# Side-chain swaps in a nanobody against an LmbE family protein

The surface covered by the nanobody was a patch of helices and loops on an LmbE family protein from Paraburkholderia, where aromatic side chains lay among polar and charged ones. All structures and binding outcomes described here were predicted by computer, and none was measured.

Target sequence: MESNQRLLVISPHLDDAVLSCGLLLAAHPGTVVCTVFTAPPAENITTDWDRAAGFADAFEAMRTRQAEDREALGLLSALPVHLLFRDAQYHASPGADELMTALSQIVAHAKPTRVLMPLGLFHSDHVMVANACLALMRRQPATRFIAYEDVPYRRMSGVVQERLCDLAKRGYAADAPHALDVPGTTQHERMKRAALDAYRSQLRAFGPEGQASLFSPERYWQLGRDESSRHPQSA

Starting nanobody sequence: QLQLVESGGGLVQAGGSMRLSCAASRNIISYVMGWHRQAPGKQRELVAKILFGSTYYADSVKGRFTISRDNTKNTVYLQMNSLKVEDTAVYYCAAFHGGSSKEYWGQGTQVTVSS

Residues were numbered sequentially along each chain, not by an antibody scheme. Each variant was made from the best design so far and compared with it.

## I29L

When I29L was introduced into the starting design, predicted binding held steady. In CDR1, isoleucine had rested against target D48, W49 and A52, and leucine kept D48 and W49. A hydrophobic side chain of the same size apparently served about as well, even without reaching A52. The swap was not carried forward.

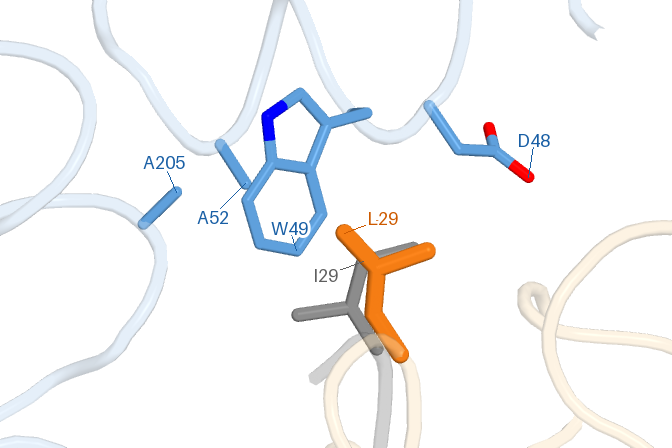
I29L beside target D48, W49, A52 and A205, with the old side chain gray, the new one orange and target residues blue. These views use one predicted model apiece and draw its polar contacts as dashes; some don't hold up in repeat predictions, and the text doesn't count them.

## I29V+S30D+S54D

With I29V+S30D+S54D applied, binding was expected to weaken. Binder I29 and S30 had met the target around D48 and W49, while S54 in CDR2 had hydrogen-bonded to target H123 and S124. The variant could not be placed reliably and was dropped. A new negative charge near target D48 may have been unfavorable, but no single swap could be blamed.

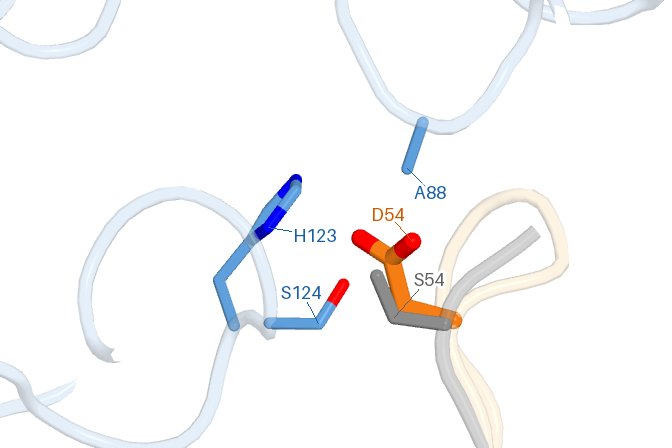
S54D near target A88, H123 and S124, with the variant laid onto the earlier design's pose.

## S54M

S54M lowered predicted affinity and was set aside. Methionine replaced the small hydroxyl group beside target H123 and S124 with a long, largely nonpolar chain. Lost hydrogen bonds or crowding were plausible causes, although the variant gave no dependable binding geometry in which to check either.

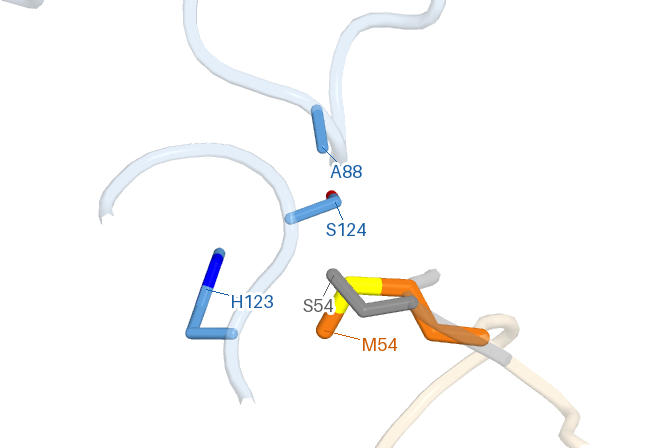
S54M beside target A88, H123 and S124.

## S30F+V32F+H97A

When S30F+V32F+H97A was introduced, modelled binding declined. In CDR1, S30 had touched target W49, and V32 had fitted against target F122, Y153 and M156. In CDR3, H97 had contacted target F206 and G210 and hydrogen-bonded to the F206 backbone. Added bulk or the loss of histidine could have been responsible, but the new contacts were uncertain. The swaps were not kept.

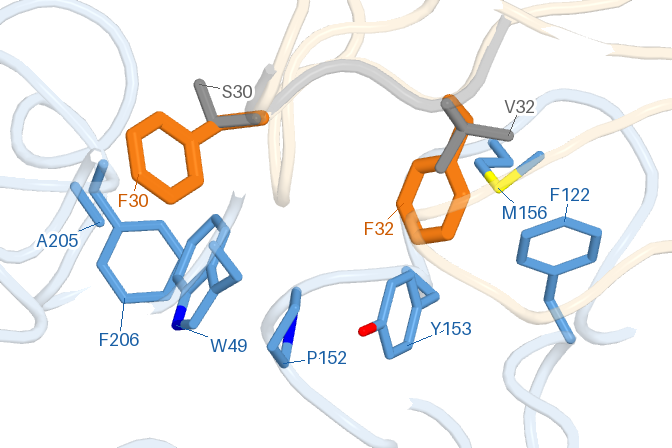
S30F+V32F laid onto the earlier design's pose, among target residues including W49, F122, Y153 and M156.

## I29Y

I29Y was expected to loosen the hold on the target and was not retained. No trustworthy placement emerged for this variant. Since leucine had been tolerated, the surface at target D48, W49 and A52 seemed to suit a medium aliphatic side chain better than a large aromatic ring.

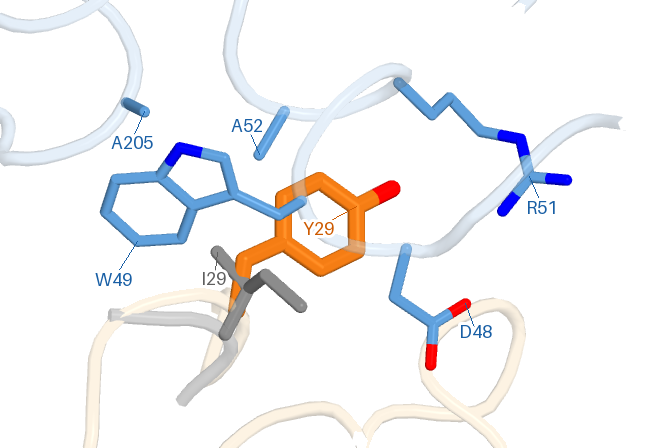
I29Y beside target D48, W49, R51, A52 and A205.

## G98S+G99D+S100G

Predicted affinity fell with G98S+G99D+S100G. In CDR3, the backbones of G98 and G99 had hydrogen-bonded to target P152 and S213, respectively, and S100 had bonded to target E209. Moving glycines may have changed the loop's shape, and the aspartate may have been repelled by E209, but the variant's position remained unresolved. The starting design stayed in place.

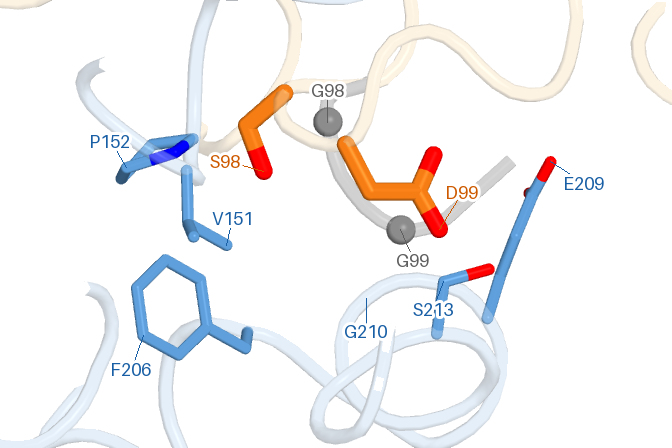
G98S+G99D laid onto the earlier design's pose, near target P152, F206, E209 and S213.

## F52D

When F52D was introduced, predicted binding improved, and the variant became the best design so far. The CDR2 phenylalanine had leaned on target W49, whereas aspartate only grazed target W49 and H123. Elsewhere, binder S101 gained a contact with target R155. The local contacts did not explain the gain, though removing the ring may have let the nanobody settle differently.

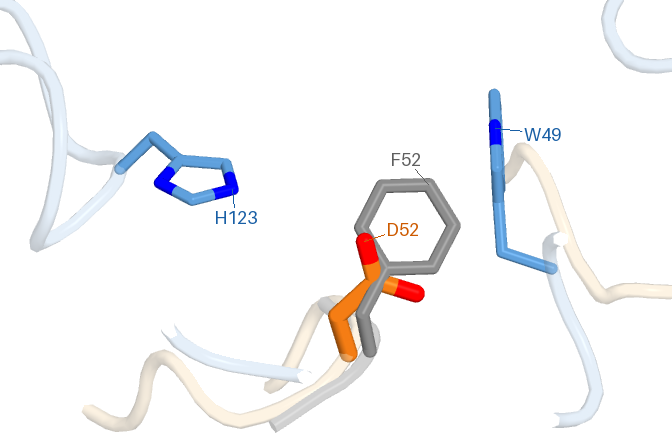
F52D beside target W49 and H123.

## H97Y

With H97Y applied to the F52D design, binding was expected to weaken. In that design the histidine lay against target G210, and tyrosine reached target F206 as well. However, binder G99 exchanged a backbone hydrogen bond to target S213 for one to P152, and binder S101 lost target R155. The larger ring may have displaced the rest of CDR3. Histidine was retained.

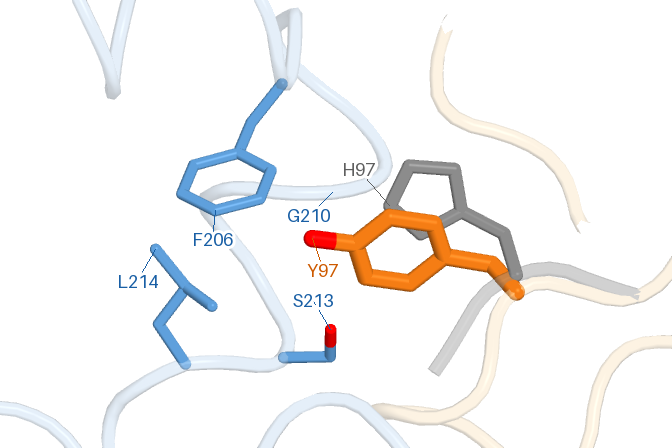
H97Y beside target F206, G210, S213 and L214.

## G99L

G99L raised predicted affinity greatly and was carried forward with F52D. Glycine had made backbone hydrogen bonds to target A212 and S213, while leucine instead nestled against target F206 and G210. Binder H97 shifted from target G210 to E209, and binder S30 left target W49. Covering an aromatic ring and the exposed helix surface at a glycine with a nonpolar side chain probably outweighed the lost hydrogen bonds.

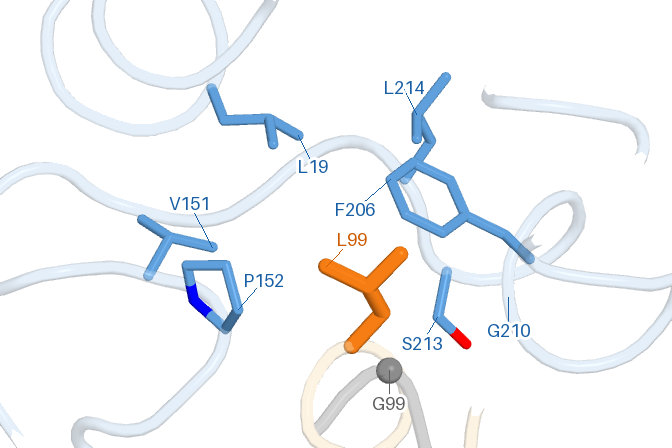
G99L among target residues including L19, P152, F206, G210 and S213.

## S30P+I50V+Y56K

When S30P+I50V+Y56K was introduced, computed binding improved again, and all three swaps joined the best design so far. Proline kept the contact that binder S30 had by then made with target F206, but gave up its hydrogen bond. In CDR2, position 50 only brushed target F122 before and after. Binder Y56 had also scarcely reached F122, whereas lysine lay against it and formed a salt bridge with target E162. Lysine's long carbon chain and charged tip suited that pairing, although its contribution was not isolated.

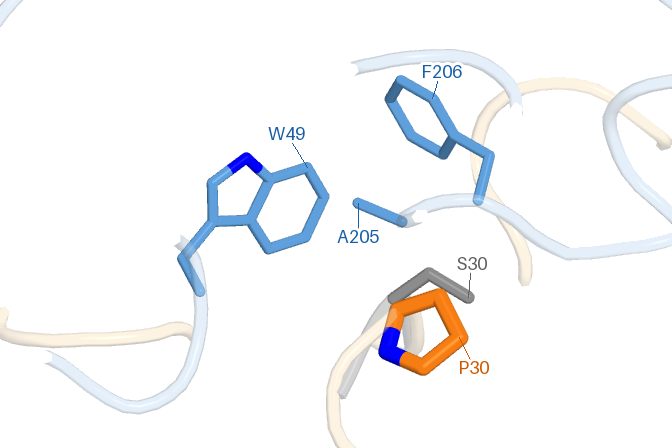
S30P beside target W49, A205 and F206.

## Y31R+K49G+F96Y

With Y31R+K49G+F96Y applied, binding was expected to weaken sharply. Binder Y31 had hydrogen-bonded to target E209, binder K49 had lain along target F122 and M156, and binder F96 had covered target R155 and M156. The swaps thus altered contacts in every CDR, with glycine removing a side chain outright. No reliable complex was obtained to help separate their effects, and the variant was discarded.

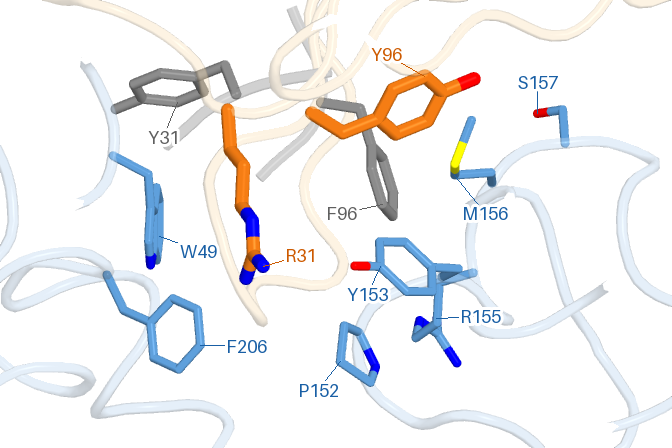
Y31R+F96Y among target residues including W49, Y153, R155, M156 and F206.

## R26S

R26S left predicted affinity about level. The CDR1 arginine had formed a salt bridge with target E209, and serine made no lasting target contact. The bridge seemed to add little, perhaps because other binder residues already supplied E209 with hydrogen bonds. The arginine stayed.

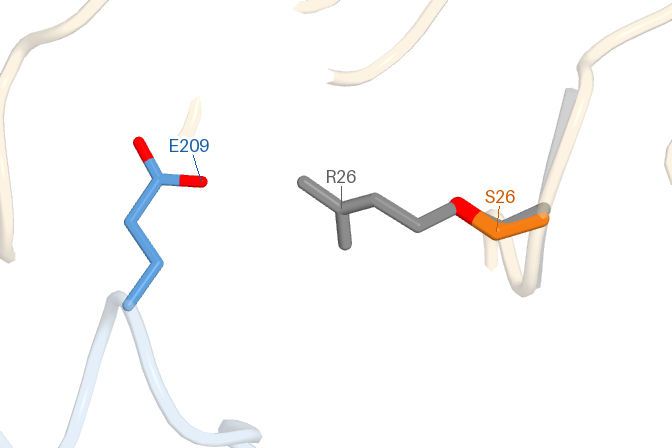
R26S beside target E209.

## H97F

When H97F was introduced into the best design so far, predicted binding declined steeply. Phenylalanine still touched target F206 and E209 and added G210, but it could not supply histidine's hydrogen bond to the F206 backbone. Binder P30 also lost its contact with F206. Together with H97Y, this suggested that the compact, polar histidine fitted better than a larger ring. The swap was rejected.

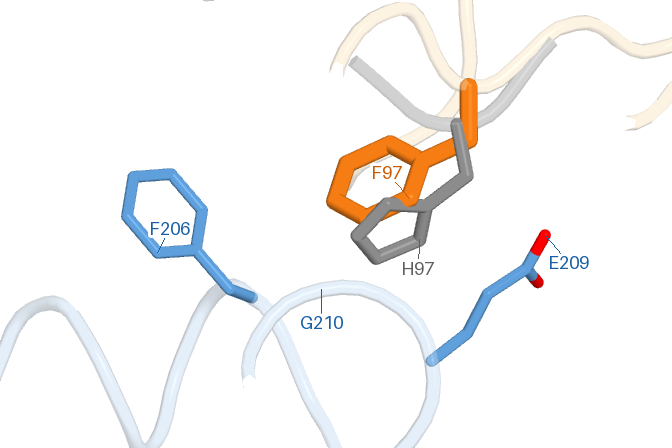
H97F beside target F206, E209 and G210.

## S54D+F96L+G98I

S54D+F96L+G98I was expected to weaken the interaction and was not kept. Aspartate preserved the hydrogen bonds to target S124 but lost serine's packing against target F122 and H123. Leucine at 96 held target M156 and released R155. Isoleucine reached target Y153 and F206, where glycine had only skimmed V151 and P152, and binder L99 gained target P152. The added contacts apparently did not offset the losses, or carried a cost of their own.

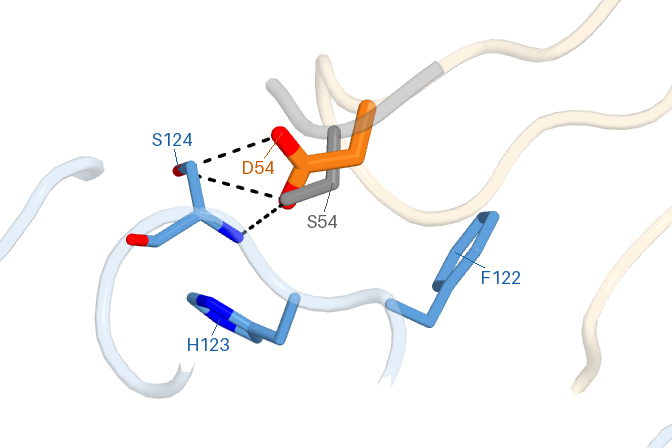
S54D beside target F122, H123 and S124.

## S100L

Predicted affinity dropped severely with S100L, so serine remained. Leucine lay against target E209 and G210 but lacked serine's hydrogen bond to E209, and binder H97 and Y104 both stopped packing against that glutamate. A bulky nonpolar group probably deprived the carboxylate of a partner while disturbing its neighbors.

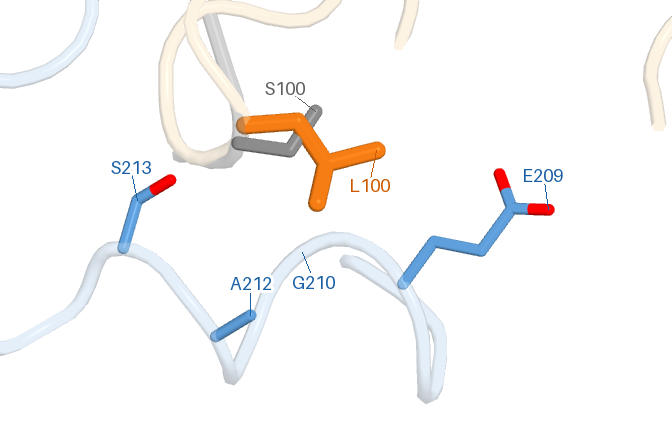
S100L beside target E209, G210, A212 and S213.

## P30M

When P30M was introduced, modelled binding declined. Methionine kept proline's contact with target F206 and added W49, while binder S101 gained a hydrogen bond to target R155. These gains did not account for the result. Proline, which was retained, may have helped by restricting the shape of CDR1.

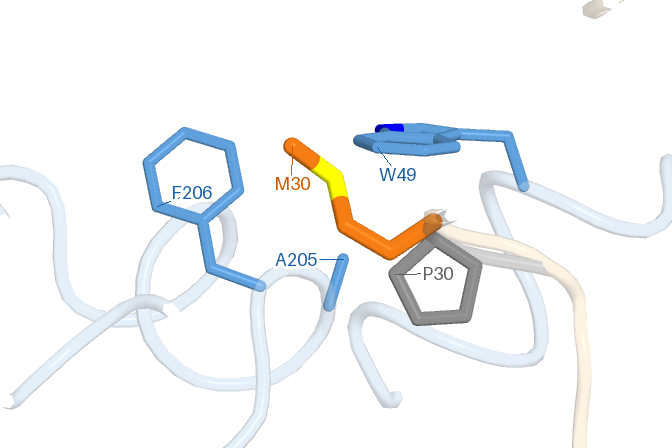
P30M beside target W49, A205 and F206.

## F96Y+G98K+S100D

With F96Y+G98K+S100D applied, binding was expected to be far weaker. Tyrosine maintained the contacts with target R155 and M156, lysine reached target P152, Y153 and F206, and the binder L99 backbone gained a hydrogen bond to target S213. Aspartate, however, lost serine's bond to target E209 and made only glancing contact there, while binder Y104 no longer packed against E209. Repulsion between the carboxylates was a plausible cause, though not tested alone. The swaps were not adopted.

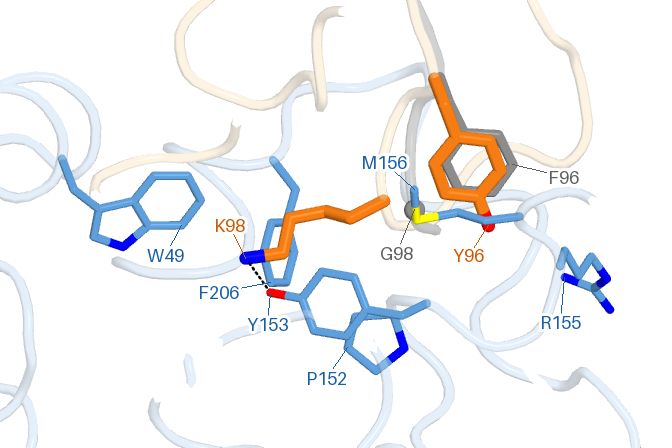
F96Y+G98K among target residues including P152, Y153, R155, M156 and F206.

## S30P+I50V+F52D+Y56K+G99L

The best design overall combined these five swaps. Its predicted binding was far better than that of the starting design, and its interface was modelled with confidence.

Final nanobody sequence: QLQLVESGGGLVQAGGSMRLSCAASRNIIPYVMGWHRQAPGKQRELVAKVLDGSTKYADSVKGRFTISRDNTKNTVYLQMNSLKVEDTAVYYCAAFHGLSSKEYWGQGTQVTVSS

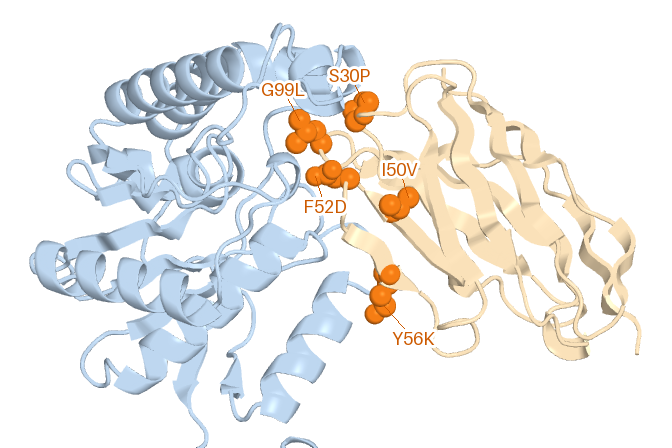
The whole final complex, with the target pale blue, the binder pale orange and the side chains that differ from the start as orange spheres.

## What the predictions favored

The clearest preferences lay where CDR3 met target F206, E209 and G210. The predictions favored hydrophobic leucine at binder position 99, histidine at 97 to bond with the F206 backbone, and a small hydrogen-bonding serine at 100 facing E209. Binder Y31 and Y104 also bonded to that glutamate, whereas the salt bridge from binder R26 appeared dispensable.

Binder V32, K49, L51 and F96 supplied packing across target F122, Y153, R155 and M156, although none was varied alone. Nearby, the predictions favored a small polar serine at binder position 54 against target H123 and S124. Lysine at 56, reaching target E162, was favored as part of a set with proline at 30 and valine at 50. Around target D48 and W49, where framework residue N71 of the binder also made contact, isoleucine or leucine suited binder position 29, and aspartate was preferred to phenylalanine at 52.

On the binder, the predictions argued against larger rings at 29 and 97, methionine at 30 or 54, and leucine or, less certainly, an acidic residue at 100. Replacing G98 was disfavored in every combination tried, though never tested singly. Extra contacts alone were a poor guide, since several larger side chains touched more of this target and still lowered predicted binding.